The target was an ABM domain-containing protein from Rhodobacterales.

Target sequence: MFVVTVTFTLKPGKRSAFLPLMVENASTSLRGEPGCQQFDVCLGDDPETVFLYEVYDDSMAFSAHLESAHFQSFDTAVADMIATKVVHQYSEVIR

The binder, an antibody Fv, addressed a largely helical site on it.

Starting sequences: VH: DVQLQESGPSLVKPSQTLSLTCSVTGDSITDGYWSWIRKFPGNRLEYMGYVGKKGKTYYNPSLKSRISITRDTSKNQYYLDLNSVTTEDTATYYCANVNKGYWGQGTLVTVSA VL: DIVLTQSPATLSVTPGNSVSLSCRASQSVGLLLHWYQQKSHESPRLLIKYASILESGIPSRFSGSGSGTDFTLSINSVETEDFGMYFCQQSAEKPLTFGGGTKLEIK

The two are predicted to dock like this:
């Protein structure tokens, strides 16, 4: 298992434009990437924060995600909506 | 205001290498997916490939042994090399960032003896 | 490769009337379907992204709908500057592919 977490802090007023694109990227990953096991889009109390919990078979499966057409379309489409993006990766998962 | 402009020869002989330059102004090529696309007679469009962040490339499998896309970030330019051309490579060639909707004007390249 | 089939190949219309252009994908592309206009001797111009999101600067008479495999570009009250070629393009799978186009011409 290979876990990736992403915390986006969005620019003010951008959540309504960001979320549909984020959800489409998550859905396409689950339908179209054999190595994508889980892709959750999480919202908390802060309206400017979006948290992702992603589970892949291994680090190569995550690399395939980053090279996918749908991720690259998403990445380009949301680039000007993001204030900060923090990514963490975990290769050891205890259940 | 972002502009992409193709430059290079309009006539190439069979078996030679087709080499084109895309000059980009108004945006940096350091990030993003900077592509080449060609339009054949009859209006069929073919996505050829891109060069992106850290010089990473993707090539359409239909062209993979013949195509090379490179960049020079100091000049804000990226390049197409297509080896061993035939008359079937006659097309209008576009540089583009398809995901952003940026396209050059296109340049017609004719492959003829 | 994902094949995009556009119909009709040619659409003749009188200015002021409304039209719909079809794009069908050989497999689901979700919402990752985009529409371009290309007039003679010009570069392609992005009209609609993600099936239905109007690109900045594009007149509101253009709209897009659909998901999965069936998509429609609609032009409400066609104007004389709207004549030309229209292409759909998918970004769900590499290589990116384009439809064969619909020519919109004056009736």
């Amino acid at each position: 298992m290979f876990v990736v977490t992403v915390t986006f802090t969005l620019k003010p007023g951008k959540r309504s434009a960001f979320l549909p694109l984020m959800v489409e990227n998550a859905s396409t990953s689950l339908r179209g990437e054999p190595g994508c096991q889980q892709f959750d889009v999480c919202l908390g109390d802060d309206p400017e924060t979006v948290f992702l919990y992603e589970v892949y078979d291994d680090s190569m499966a995550f690399s395939a995600h980053l090279e996918s057409a749908h991720f690259q379309s998403f990445d380009t489409a949301v680039a000007d909506m993001i204030a900060t993006k923090v990514v963490h990766q975990y290769s050891e998962v205890i259940r | 205001d972002v502009q992409l402009q193709e430059s290079g020869p309009s006539l190439v002989k069979p078996s030679q290498t087709l080499s084109l330059t895309c000059s980009v102004t108004g945006d940096s090529i350091t990030d993003g997916y900077w592509s080449w696309i060609r339009k054949f007679p009859g209006n069929r469009l073919e996505y050829m490939g891109y060069v992106g962040k850290k010089g990473k490339t993707y090539y359409n499998p239909s062209l993979k042994s013949r195509i090379s896309i490179t960049r020079d970030t100091s000049k804000n330019q990226y390049y197409l090399d297509l080896n061993s051309v035939t008359t079937e490579d006659t097309a209008t060639y576009y540089c583009a960032n398809v995901n952003k909707g940026y396209w050059g004007q296109g340049t017609l390249v004719t492959v003829s003896a | 490769d994902i094949v995009l089939t556009q119909s009709p190949a040619t659409l003749s219309v009188t200015p002021g009337n409304s039209v719909s252009l079809s794009c069908r994908a050989s497999q689901s592309v979700g919402l990752l379907l985009h529409w371009y206009q290309q007039k003679s001797h010009e570069s392609p111009r992005l009209l609609i992204k993600y099936a239905s999101i109007l690109e900045s600067g594009i007149p509101s008479r253009f709209s897009g709908s659909g998901s999965g495999t069936d998509f429609t570009l609609s032009i409400n009250s066609v104007e004389t500057e709207d004549f030309g070629m229209y292409f759909c393009q998918q970004s769900a799978e590499k290589p990116l592919t384009f439809g064969g186009g619909t020519k919109l011409e004056i009736k």

Residues are numbered sequentially along each chain. The starting light chain reached target Glu24 and His70, among others, while the heavy chain met target Glu67, Gln72 and Thr76. All structures were modeled, so every effect on binding is a prediction rather than a measurement. Each design was built on and compared with the best one so far, called the template.

## Design 1: light Lys94

Mutating light-chain lysine 94 to proline was predicted to be strongly deleterious. The lysine had rested against target Ala69 and hydrogen-bonded to target Gln72 and the Glu67 backbone. The variant could not be placed reliably, leaving the cause unclear.

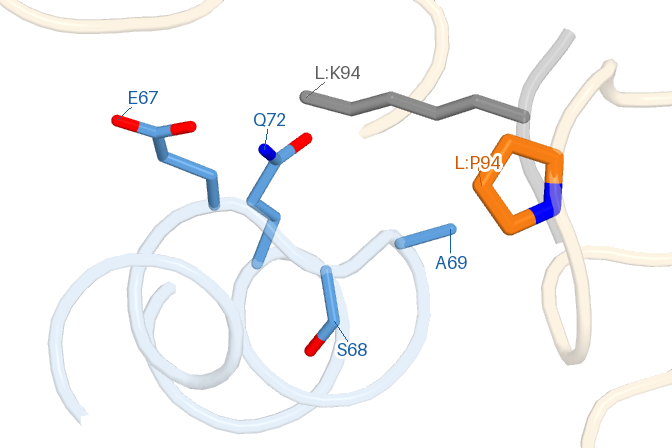
Light lysine 94 (old side chain, gray) to proline (new, orange), with target Glu67, Ser68, Ala69 and Gln72 (blue). Only one of the repeated predictions is pictured each time, with dashes for its possible hydrogen bonds; the text goes by what most predictions agree on, which may be fewer bonds.

## Design 2: light Lys94

Light-chain lysine 94 to glutamine was predicted to be neutral and was not kept. Glutamine retained the contact with target Ala69 but neither hydrogen bond, suggesting that those bonds and the positive charge were dispensable.

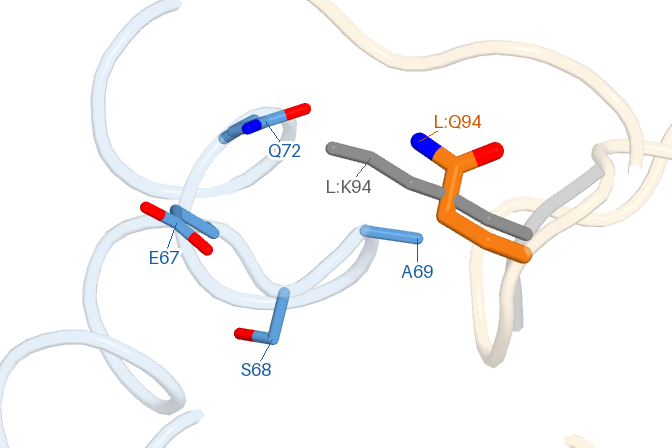
Light lysine 94 to glutamine, with target Glu67, Ala69 and Gln72.

## Design 3: light Lys94

With light-chain lysine 94 changed to arginine, the Fv was predicted to bind far worse. No dependable binding mode emerged despite the conserved charge. The bulky guanidinium group may fit poorly where lysine and glutamine were accommodated.

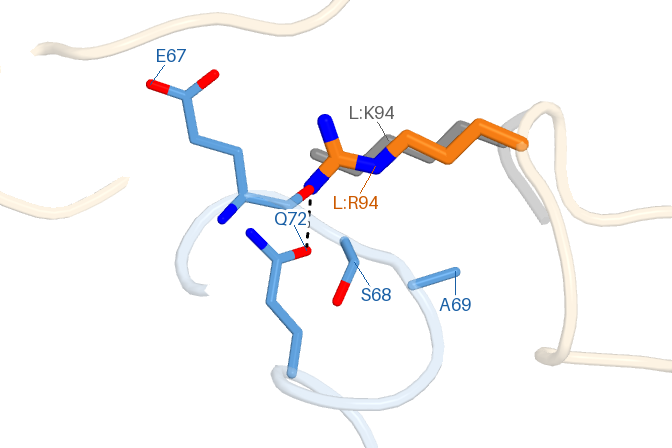
Light lysine 94 to arginine, with target Glu67, Ala69 and Gln72.

## Design 4: heavy Tyr33

Heavy-chain tyrosine 33 to arginine ranked far lower than the template. Tyrosine had lain against target Gln72, whereas the variant's placement was uncertain. A flexible, charged side chain may be a poor substitute for that aromatic surface.

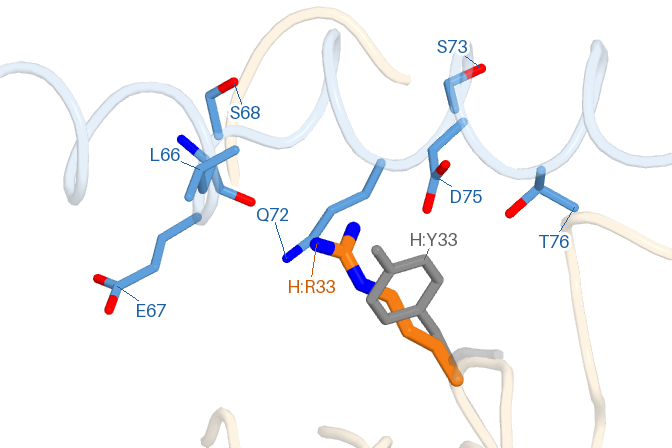
Heavy tyrosine 33 to arginine, overlaid on the template's pose, with target residues including Gln72, Asp75 and Thr76.

## Design 5: heavy Asn99

Heavy-chain asparagine 99 to leucine was predicted to be beneficial, and this design became the template. Asparagine had packed only against target Thr76; leucine also reached Gln72 and Ser73, although light Leu32 lost its packing against target Thr28. A nonpolar side chain may be easier to bury against this helix than an amide, which must shed bound water.

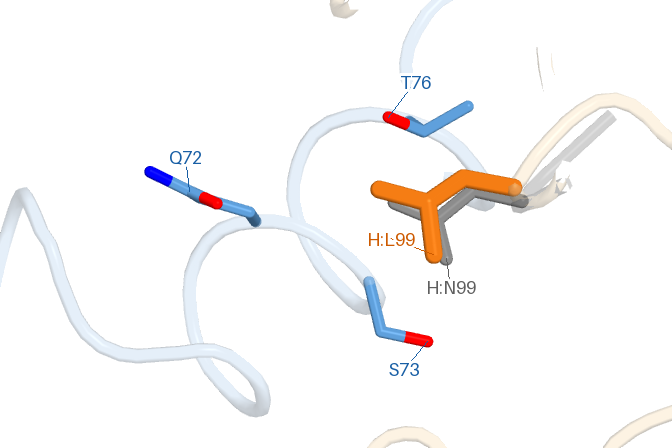
Heavy asparagine 99 to leucine, with target Gln72, Ser73 and Thr76.

## Design 6: heavy Tyr50 and light Lys94

Together, heavy-chain tyrosine 50 to glutamate and light-chain lysine 94 to leucine were predicted to be harmless, but were not adopted. Glutamate kept the hydrogen bond to target Gln72 without the ring's packing. Leucine stayed against target Ala69 but lost the bond to the Glu67 backbone. Target Asp75 gained a hydrogen bond from heavy Tyr33 and a salt bridge from heavy Lys53, possibly offsetting these losses.

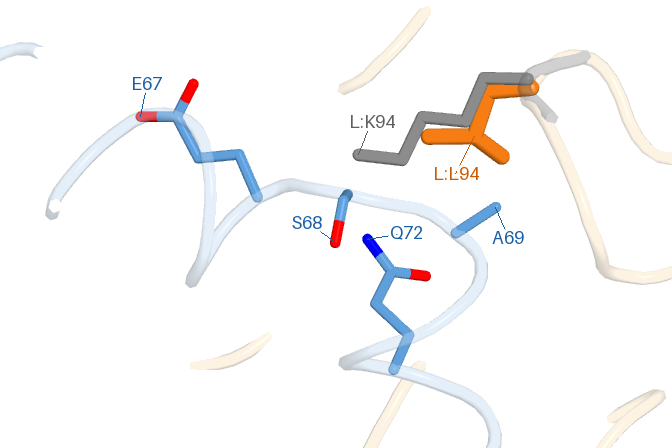
Light lysine 94 to leucine, with target Glu67, Ala69 and Gln72.

## Design 7: light Leu31

Changing light-chain leucine 31 to isoleucine was predicted to be harmful. Both residues packed against target Glu24 and hydrogen-bonded to it through their backbone, so the contacts did not explain the decline.

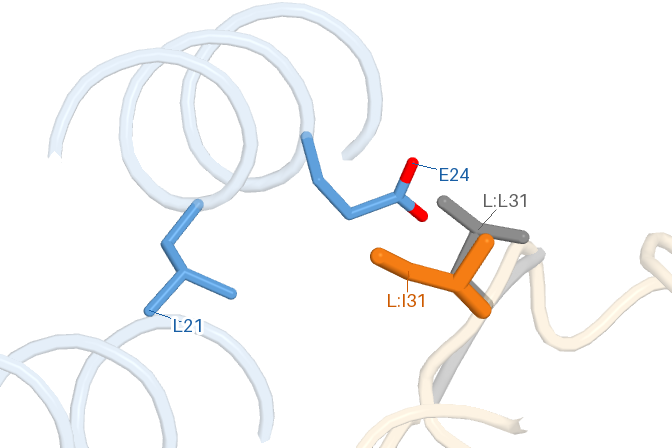
Light leucine 31 to isoleucine, with target Leu21 and Glu24.

## Design 8: heavy Leu99 and light Tyr50

A design combining heavy-chain leucine 99 to threonine with light-chain tyrosine 50 to valine was predicted to bind far worse, and it had no reliable pose. The tyrosine had packed against target Leu21, Ser73 and Ala77, hydrogen-bonding to Ser73 and the backbone of Ser73 and Phe74. Valine lacks that reach and hydroxyl, while threonine returned polarity to heavy position 99. Either or both could be responsible.

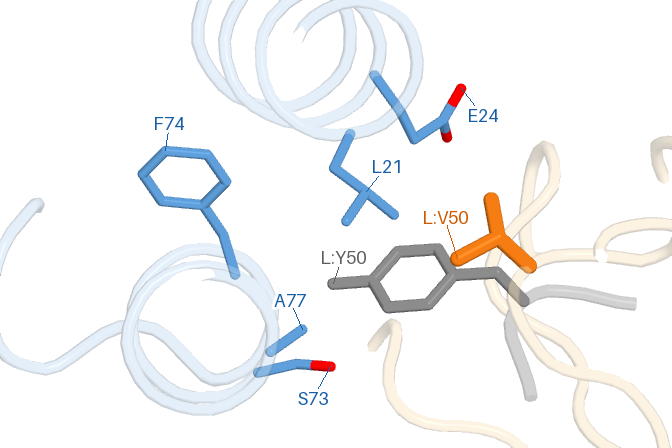
Light tyrosine 50 to valine, with target Leu21, Glu24, Ser73, Phe74 and Ala77.

## Design 9: heavy Leu99

Heavy-chain leucine 99 to aspartate ranked lower. Aspartate still met target Ser73 and Thr76 but not Gln72. It gained a hydrogen bond to target Ser73 while light Tyr50 lost one, an exchange that probably did not repay the cost of burying a charge.

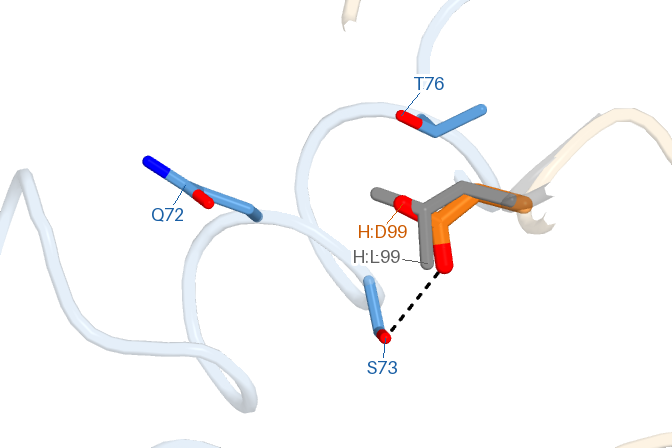
Heavy leucine 99 to aspartate, with target Gln72, Ser73 and Thr76.

## Design 10: light Ile53

The predicted effect of light-chain isoleucine 53 to leucine was neutral, and the template stood. Either isomer only grazed target Leu21.

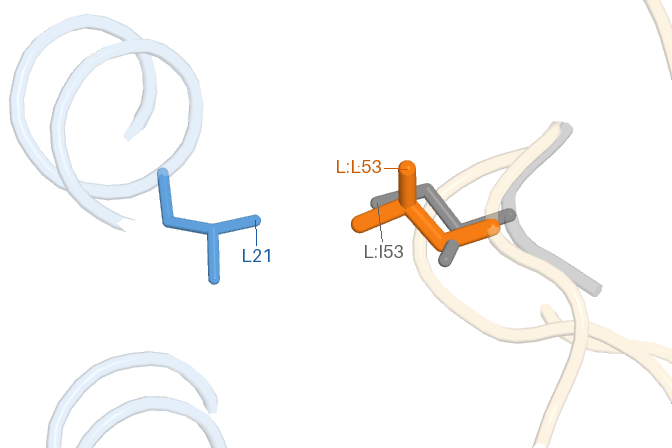
Light isoleucine 53 to leucine, with target Leu21.

## Design 11: light Ala92

Light-chain alanine 92 to valine was predicted to be helpful and was carried forward. Alanine had brushed target Ala69 and His70, and valine added a faint contact with Thr28. Light Leu32 gained packing against target Glu24, while heavy Tyr50 lost its packing against target Gln72. The larger side chain may have improved the fit indirectly.

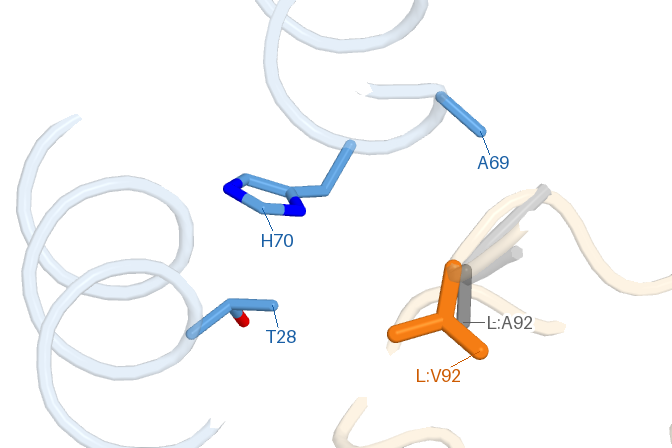
Light alanine 92 to valine, with target Thr28, Ala69 and His70.

## Design 12: heavy Leu99

Heavy-chain leucine 99 to glycine ranked about level with the template and was not retained. Leucine's packing gave way to a marginal contact with target Thr76. Heavy Tyr33 gained a hydrogen bond to target Asp75, heavy Tyr50 packed against target Gln72 again, and light Tyr50 traded its bond to the target Ser73 backbone for packing against Glu24. These shifts may have compensated, or avoiding a polar side chain mattered more than filling the space.

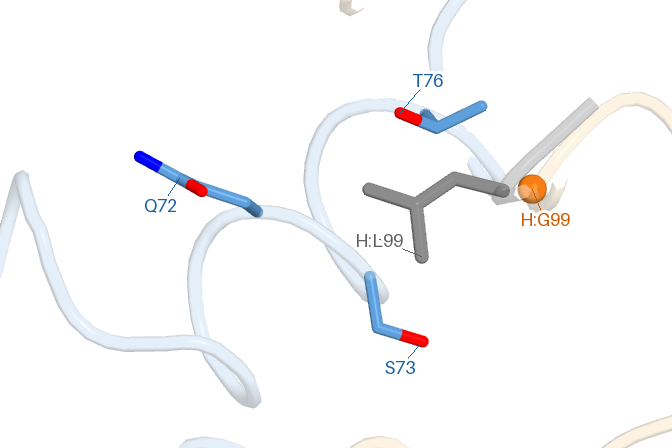
Heavy leucine 99 to glycine, with target Gln72, Ser73 and Thr76.

## Design 13: light Lys94

Light-chain lysine 94 to glutamate was predicted to be severely harmful. The template's lysine hydrogen-bonded to the target Glu67 backbone, whereas the variant could not be positioned with confidence. Repulsion between the two glutamates is a plausible cause.

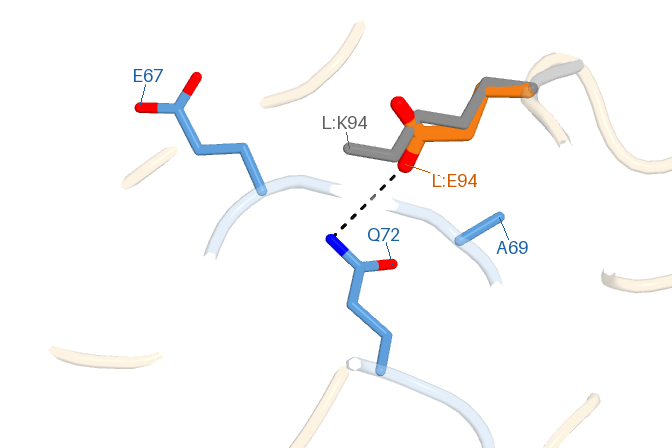
Light lysine 94 to glutamate, with target Glu67, Ala69 and Gln72.

## Design 14: heavy Lys54

Mutating heavy-chain lysine 54 to serine left predicted binding about the same, and the template was unchanged. Neither residue engaged the target consistently, although neighboring heavy Lys53 gained a salt bridge with target Asp75.

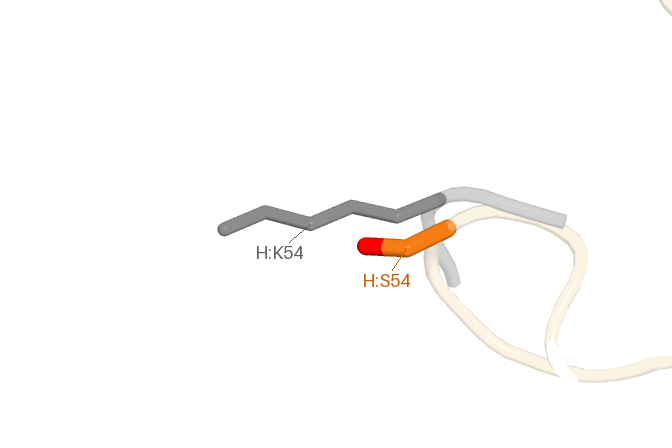
Heavy lysine 54 to serine, with no target residue near enough to draw.

## Design 15: heavy Val98 and light Ile53

With heavy-chain valine 98 changed to proline and light-chain isoleucine 53 to leucine, the Fv was predicted to bind better, and both mutations were kept. Before and after, heavy position 98 had no stable target contact and light position 53 only skimmed target Leu21. Heavy Tyr33 gained a hydrogen bond to target Asp75, and heavy Tyr50 replaced heavy Leu99 in packing against target Gln72. Since the light mutation alone was neutral on an earlier template, proline may have contributed by constraining CDR-H3, but it was never tested separately.

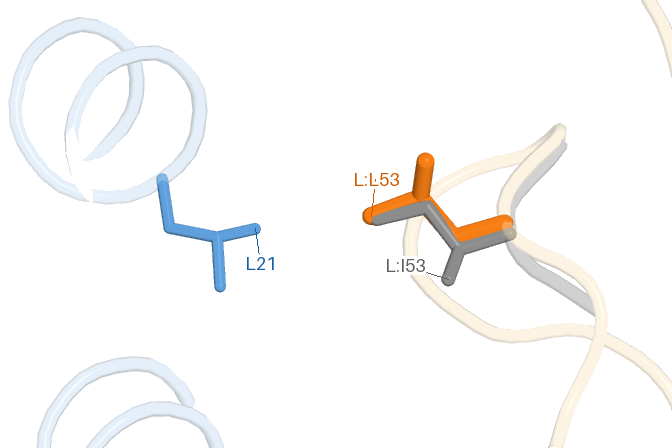
Light isoleucine 53 to leucine, beside target Leu21.

## Overall result

Design 15 was the best and ranked far higher than the start. It carried heavy Pro98 and Leu99 with light Leu53 and Val92, and its interface was modeled with confidence.

Final sequences: VH: DVQLQESGPSLVKPSQTLSLTCSVTGDSITDGYWSWIRKFPGNRLEYMGYVGKKGKTYYNPSLKSRISITRDTSKNQYYLDLNSVTTEDTATYYCANPLKGYWGQGTLVTVSA VL: DIVLTQSPATLSVTPGNSVSLSCRASQSVGLLLHWYQQKSHESPRLLIKYASLLESGIPSRFSGSGSGTDFTLSINSVETEDFGMYFCQQSVEKPLTFGGGTKLEIK

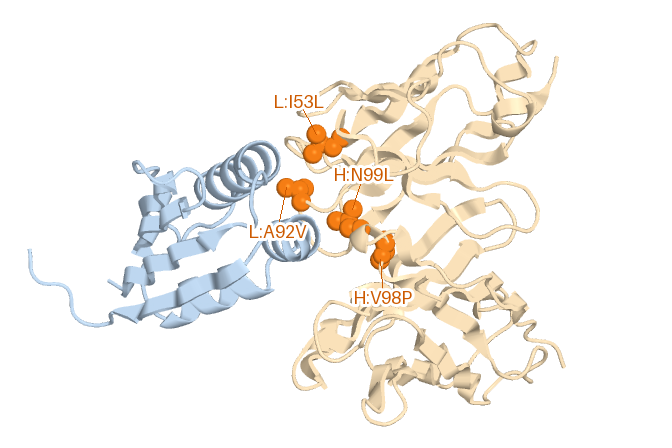
The final complex, with the target pale blue, the binder pale orange and the mutated side chains as orange spheres.

The predictions favored aromatic side chains that both pack and hydrogen-bond: heavy Tyr33 at target Gln72 and Asp75, and light Tyr50 at target Leu21, Glu24, Ser73 and Phe74. Heavy Tyr50 also held target Gln72, though it was replaceable in a double mutant. Heavy Lys56 paired with target Glu67, light Ser91 bonded to target His70 and Ser73, and light Leu32 packed against target Glu24 and His70; none of these three was varied.

Predicted binding was best with leucine at heavy 99 (glycine was tolerated), valine at light 92, leucine rather than isoleucine at light 31, and heavy Pro98 together with light Leu53. Light 94 accepted lysine, glutamine or, in a double mutant, leucine. The predictions disfavored proline, arginine and glutamate at light 94, arginine at heavy 33, and asparagine or aspartate at heavy 99.